# Nanobody edits at the surface of ribosomal protein bS16

The nanobody covers a surface of bacterial small ribosomal subunit protein bS16 built from β-strands, short loops and helices, where nonpolar side chains lie among acidic and basic ones. All structures and binding changes described here come from a computational model that evaluates predicted interfaces, and none is measured.

Target sequence: MVKIKLRRMGKKKEPSFRLIVIDGRKQPKSSYIESLGYYNPRSEKENLSVDMERLEYWLRNGAQPTESVKNLINKLKSKEVTQ

Starting nanobody: QVQLVESGGGLVQAGGSLRLSCAVSGRSLSSARMGWFRQAPGKEREFVAGINWRGTKTYVADSAKGRFTISRDNAKNSVYLQMDSLKPEDTALYYCAATQNVLIRLEDIGKAETYWGQGTQVTVSS

Predicted structure:
Amino acid sequence: MVKIKLRRMGKKKEPSFRLIVIDGRKQPKSSYIESLGYYNPRSEKENLSVDMERLEYWLRNGAQPTESVKNLINKLKSKEVTQ
Amino acid sequence: QVQLVESGGGLVQAGGSLRLSCAVSGRSLSSARMGWFRQAPGKEREFVAGINWRGTKTYVADSAKGRFTISRDNAKNSVYLQMDSLKPEDTALYYCAATQNVLIRLEDIGKAETYWGQGTQVTVSS
Repeated sequence: MVKIKLRRMGKKKEPSFRLIVIDGRKQPKSSYIESLGYYNPRSEKENLSVDMERLEYWLRNGAQPTESVKNLINKLKSKEVTQ
Repeated sequence: QVQLVESGGGLVQAGGSLRLSCAVSGRSLSSARMGWFRQAPGKEREFVAGINWRGTKTYVADSAKGRFTISRDNAKNSVYLQMDSLKPEDTALYYCAATQNVLIRLEDIGKAETYWGQGTQVTVSS
């Protein structure tokens, strides 16, 4: 239903992603409900910039993370920075 | 747009206390990790303390451990530094700092995409 996914930003040579909340019943390129942040895996320091309060709100309210988002959430937990 | 505004600095005698405040405004910093840094004349800016976005985990530099306490009040979008047992060597311009990068450690806040305040002066007389 409501999903949390990475949307690729096609403007750059290097991959970057926007972390979005979207209605899963809408077309893949449609507008999103909320942007939670961005992920740049190949910056000098790996950069995952996320509004943690909003991410946790959506997860508590039943939003379904895609597999790629689940992997990022697990990385956050392993870094122990979300506490 | 993000703005950090420090206040609470001033002149205090050695052994005294001060409480610094940092008011945070901006679109994406309501859940940011926050830190305090200081810069004495002729020295590089150094890390003092950091706090996670919930306020449940903190890290304080060895030079301030046991004397300084960082805290935050998310309802007021504010971060605080309680400074006790102040020494003349604590004299510096104190900066508030913020980052949304969740993959770095608290002691590394200044090493990534970091927003800075303009600073508040703390002067400790001997």

Residues are numbered sequentially along each chain, not by an antibody scheme. Each round edits the working design, the best sequence so far, and is compared with it.

## CDR1 and CDR3 along the target's strand

Round 1 combines S31I with Q100L, and predicted binding is reduced. Beforehand, binder Ser31 in CDR1 hydrogen-bonds to target Asp51 and rests against Met52, while binder Gln100 in CDR3 lies on target Ser49 and pairs its backbone with that of Val50. The variant has no reliable pose. Nonpolar side chains may suit these partly polar sites poorly, but the two effects cannot be separated, and both edits are dropped.

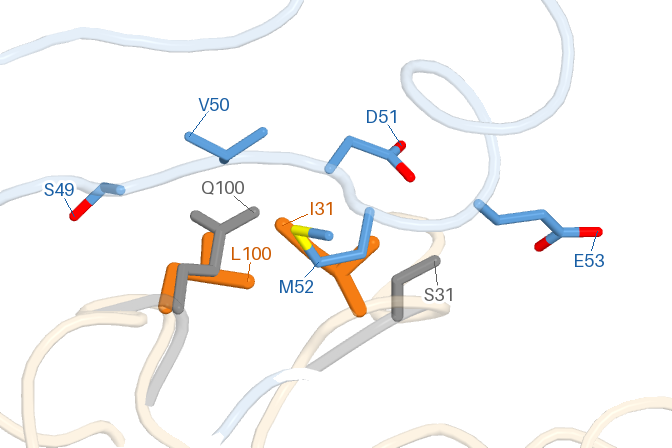
S31I and Q100L laid onto the earlier pose near target Ser49 to Glu53, with old side chains in gray, new ones in orange and target residues in blue. Here and below, any dashes link polar atoms that lie close in one sampled model; the text follows the consensus of the predictions, so the two can differ.

Round 2 makes N101Y, and the variant is predicted to bind more weakly. Binder Asn101 sits against target Asn47 on the strand, whereas the tyrosine variant cannot be placed with confidence. The ring is probably too large for a site so close to the target backbone, and asparagine stays.

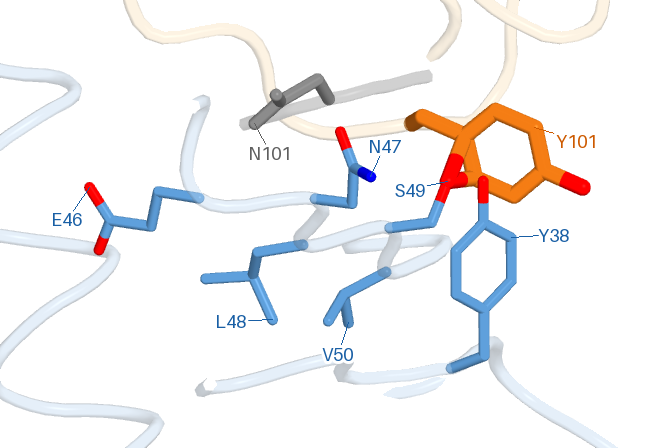
N101Y beside target Tyr38 and Glu46 to Val50.

In round 3, V102L makes predicted affinity rise sharply. Binder Val102 forms a main-chain hydrogen bond with target Leu48 and packs against Leu48, Met52 and Leu76. Leucine keeps that bond and the packing with Met52 and Leu76, though not with Leu48. Nearby, the backbone of binder Leu103 gains a hydrogen bond to target Lys79, and binder Gln100 stops packing on target Ser49. The longer side chain plausibly fits the nonpolar patch between the helices better. V102L enters the working design.

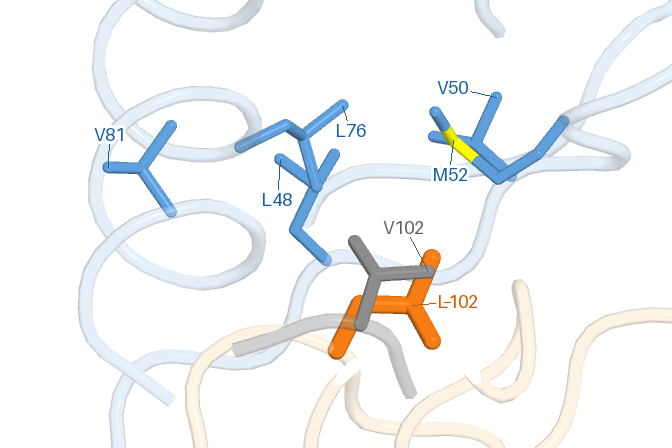
V102L among target Leu48, Val50, Met52, Leu76 and Val81.

## The rim of the interface

Round 4 tests K57R and leaves predicted binding essentially unchanged. In CDR2, binder Lys57 rests on the target's terminal Gln83, while arginine instead hydrogen-bonds to the backbone of target Val81. One peripheral contact seems to replace another of similar worth, and lysine is retained.

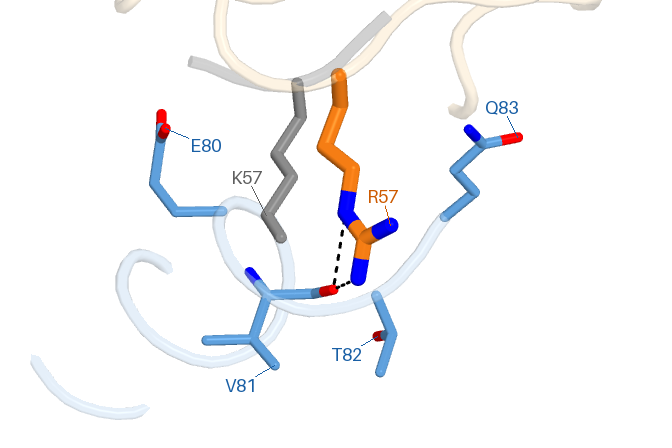
K57R near target Glu80 to Gln83.

With S28T in round 5, predicted affinity again stays about level. Neither serine nor threonine at this CDR1 position keeps a lasting contact with the target, so the extra methyl group has little to act on. The edit is not kept.

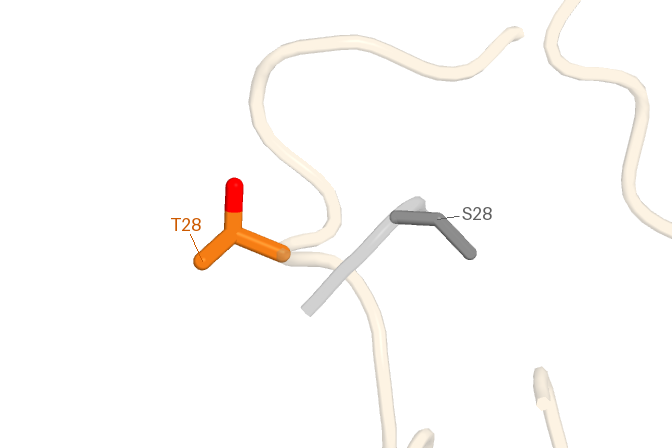
S28T with the old binder laid onto the new pose and no target residue near enough to draw.

Round 6 pairs I104L with R105D in CDR3, and predicted binding is about the same. Leucine at binder position 104 packs against target Lys45 just as isoleucine does. At position 105, arginine lies on target Gln83, whereas aspartate forms a salt bridge with Lys79. The new charge pair brings no net benefit in this combination, and neither edit is carried forward.

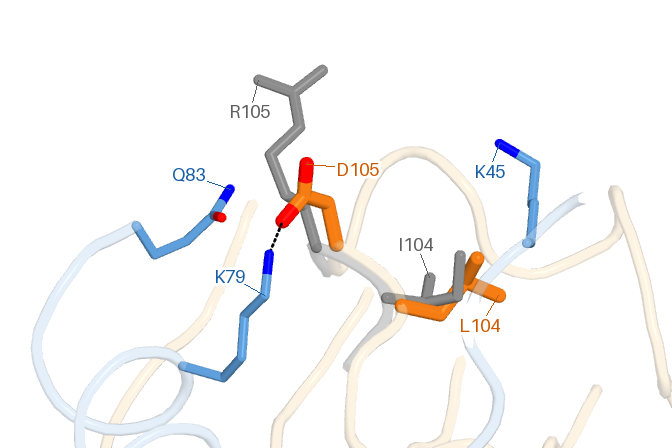
I104L and R105D with target Lys45, Lys79 and Gln83.

## CDR2 and CDR3 against the helices

The pairing of W53I and T56S in round 7 is computed to be unfavorable. Binder Trp53 packs on target Met52. Isoleucine keeps that contact and adds packing and a hydrogen bond from its own backbone to target Glu80. Binder Thr56 only grazes Glu80, while serine bonds to the backbone of target Val81, and binder Ser30 comes to rest on target Glu53.

Against these gains, binder Ser31 loses its packing with target Met52, and binder Leu103 its bond to target Lys79. Those losses, or the missing aromatic ring, may outweigh the new contacts. Both edits are discarded.

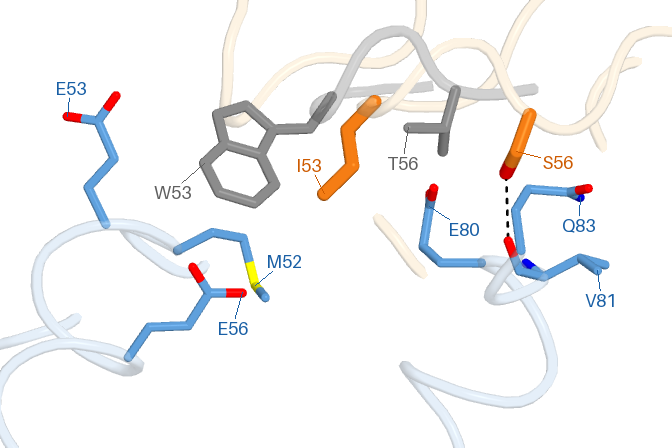
W53I and T56S near target Met52, Glu53, Glu56, Glu80 and Val81.

Round 8 introduces R54G and L103A, and predicted affinity falls steeply. In the working design, binder Arg54 forms a salt bridge with target Glu56, and binder Leu103 packs against target Glu46, Leu48, Lys75 and Lys79. No credible pose remains once both side chains are cut back. Losing either the charge pair or the broad packing could be responsible, and both original residues stay.

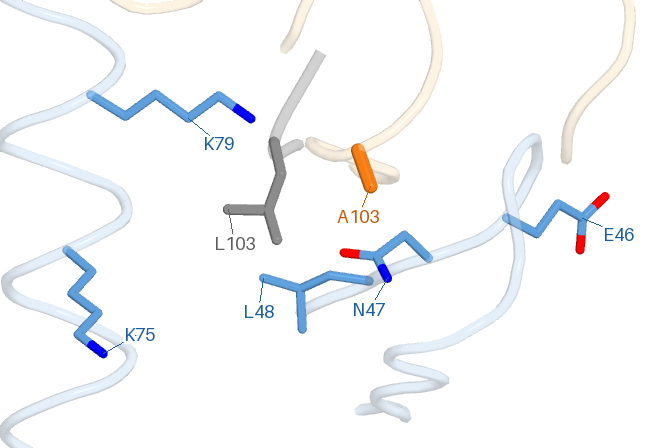
L103A with target Glu46, Asn47, Leu48, Lys75 and Lys79.

## CDR3 across the strand and adjoining loop

Round 9 applies L102V and I104T, giving much weaker predicted binding. Binder Leu102 contacts target Met52 and Leu76, and binder Ile104 lies along target Lys45, but the variant yields no dependable pose. Given round 3, the return to valine probably accounts for much of the loss, so the cost of a polar threonine at 104 is unknown. The working design stands.

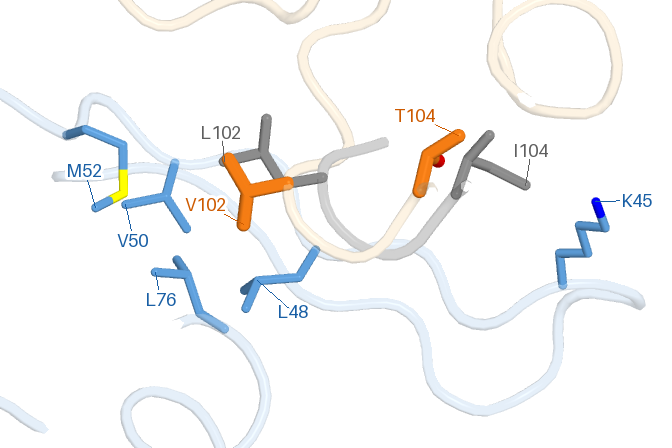
L102V and I104T with target Lys45, Leu48, Val50, Met52 and Leu76.

Round 10 makes N101Y, now alongside binder Leu102, and predicted binding is greatly reduced. Here binder Asn101 hydrogen-bonds to the backbone of target Glu46 and Leu48 as well as resting on Asn47. Tyrosine again leaves the placement uncertain. Together with round 2, this suggests that the site needs a compact polar group able to reach the target's main chain, and asparagine is kept.

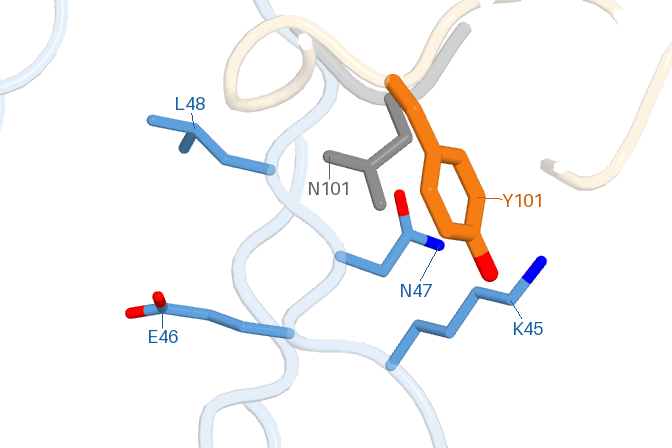
N101Y beside target Lys45 to Leu48.

Round 11 combines Q100N with R105D, and predicted binding is improved. Binder Gln100 only brushes target Leu48 and Ser49, and the shorter asparagine is similarly light in its contacts, which now include Tyr38. Binder position 105 again trades packing on target Gln83 for a salt bridge with Lys79.

An acid is a natural partner for that lysine, but the same bridge gave no net gain with I104L in round 6. Neither edit is tested alone, so the credit belongs to the pair, and both join the working design.

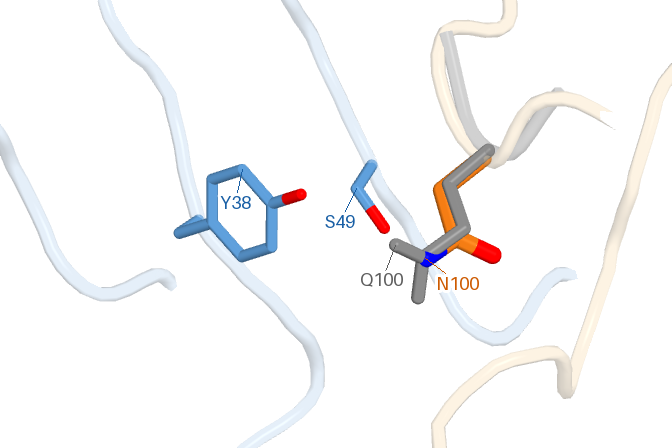
Q100N next to target Tyr38 and Ser49.

In round 12, N100Q and L102V make the design much weaker in predicted binding. Glutamine at binder position 100 packs on target Ser49, which asparagine only skims. Valine retains the backbone bond to target Leu48 and the packing that leucine makes with Val50, Met52 and Leu76, and also packs on Leu48.

Elsewhere, binder Ser31 and Trp53 gain packing on target Asp51 and Glu56, respectively. However, Ser31 loses its bond to the target's Val50 backbone, binder Lys57 leaves target Val81, and binder Leu103 loses its bond to target Lys79. That last change mirrors round 3 and suggests that leucine at 102 helps seat the neighboring backbone. Neither reversion is kept.

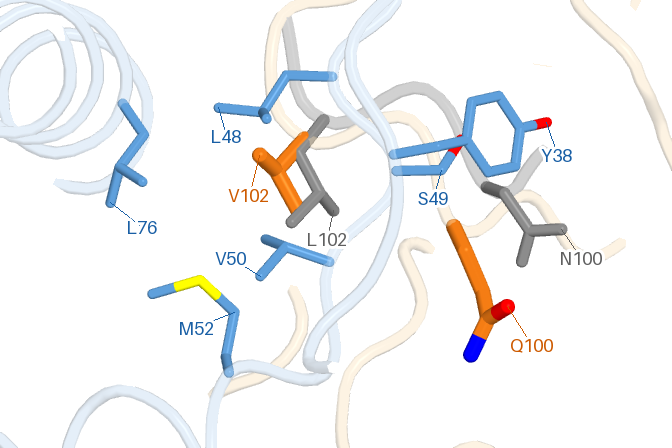
N100Q and L102V with target Tyr38, Leu48 to Val50, Met52 and Leu76.

## Around the target's C-terminal helix

Round 13 brings together R33E and N52Y, which are computed to be strongly unfavorable. Binder Arg33 in CDR1 forms a salt bridge with target Glu80, packs on Lys79 and bonds to its backbone. Binder Asn52 in CDR2 also hydrogen-bonds to Glu80. The variant has no trustworthy pose. Glutamate could repel Glu80 and tyrosine could crowd it, though their shares are unresolved, and both are set aside.

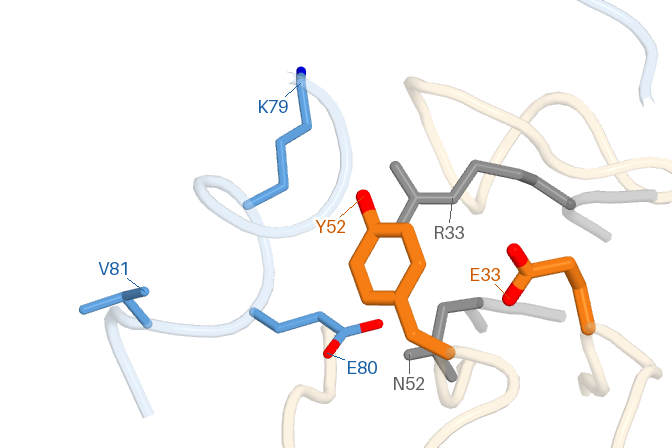
R33E and N52Y facing target Lys79, Glu80 and Val81.

With W53Y and E113Q in round 14, the nanobody is predicted to bind more tightly. Binder Trp53 packs on target Met52 and Glu53. Tyrosine keeps the Met52 contact, and its backbone bonds to target Glu80. Binder Glu113 in CDR3 has only marginal contact with target Tyr38 and Asn47, and glutamine has none that persists. Farther off, binder Arg27 gains salt bridges with target Glu34 and Asp51 and a bond to the Ser35 backbone, while binder Leu102 loses contact with target Val50.

The Glu80 bond is unlikely to be the whole explanation, since Ile53 also made it in round 7. A smaller aromatic ring, or less negative charge near an acidic surface, may let CDR1 settle closer. Both edits are carried forward without separate credit.

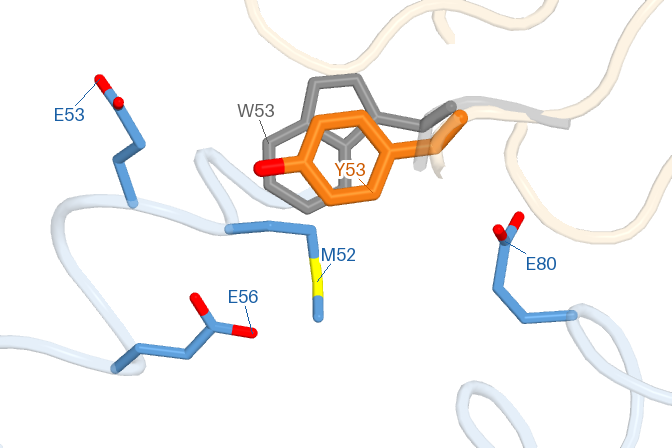
W53Y with target Met52, Glu53, Glu56 and Glu80.

Round 15 makes R33H, and predicted affinity falls. Binder Arg33 bridges to target Glu80 and bonds to the Lys79 backbone, despite lying near that lysine's positive charge. Histidine holds no stable contact, and binder Arg27 loses its links to target Glu34, Ser35 and Asp51. New hydrogen bonds from binder Ser30 to target Glu53 and from binder Tyr53 to target Glu80 do not compensate. Arginine's reach and charge both appear useful, and it remains.

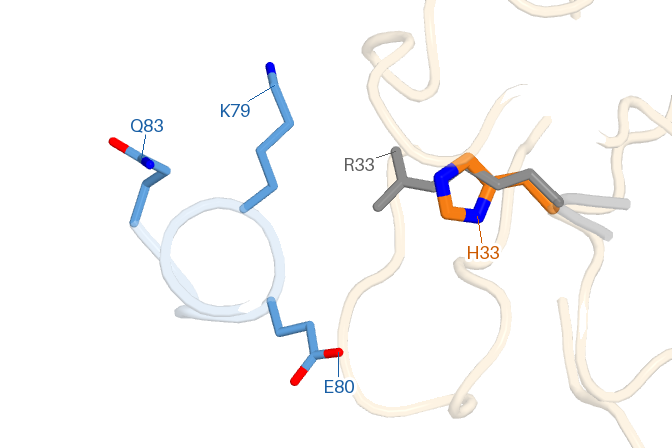
R33H near target Lys79, Glu80 and Gln83.

After L103K in round 16, predicted binding is far weaker. Binder Leu103 packs against target Glu46, Leu48 and Lys75, with its backbone bonded to Lys79. The lysine variant finds no convincing pose. A positive charge is probably ill suited to a site lined by a leucine and close to two lysines, even with Glu46 nearby. Leucine is retained.

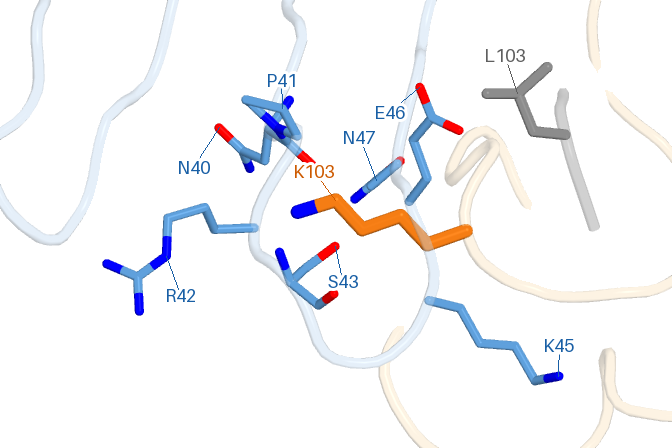
L103K laid onto the earlier pose, near target Asn40 to Ser43 and Lys45 to Asn47.

## The complete interface

The best design is the one from round 14, carrying W53Y, Q100N, V102L, R105D and E113Q. Its predicted binding is much stronger than that of the starting nanobody, and its interface is modelled with confidence.

Final sequence: QVQLVESGGGLVQAGGSLRLSCAVSGRSLSSARMGWFRQAPGKEREFVAGINYRGTKTYVADSAKGRFTISRDNAKNSVYLQMDSLKPEDTALYYCAATNNLLIDLEDIGKAQTYWGQGTQVTVSS

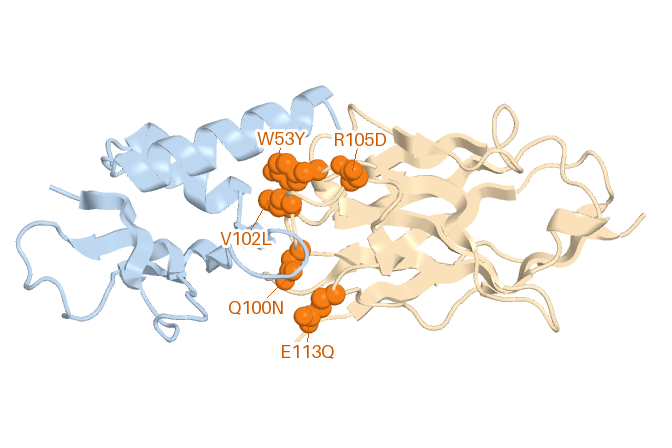
The final complex, with the target in pale blue, the binder in pale orange and side chains that differ from the start as orange spheres.

The predictions favor a CDR3 that follows the target's strand, with a compact polar Asn101 bonding to the backbone of target Glu46 and Leu48. Binder Leu102 packs against target Met52 and Leu76 and gives the clearest single gain. Binder Leu103 supplies nonpolar bulk beside target Leu48 and Lys75.

Around this core, the favored design matches charges: binder Arg33 with target Glu80, binder Arg54 with target Glu56, binder Arg27 with target Glu34 and Asp51, and binder Asp105 and Asp108 with target Lys79 and Lys45, respectively. Of these, only Arg33 is tested alone. Small polar residues at binder positions 31 and 52 add hydrogen bonds. Asn100 with Asp105, and Tyr53 with Gln113, are supported only as pairs.

Conservative edits at binder positions 28 and 57 make little computed difference. The predictions argue against a bulky ring at binder position 101, valine at 102, lysine at 103, and giving up the long, positive side chain at 33.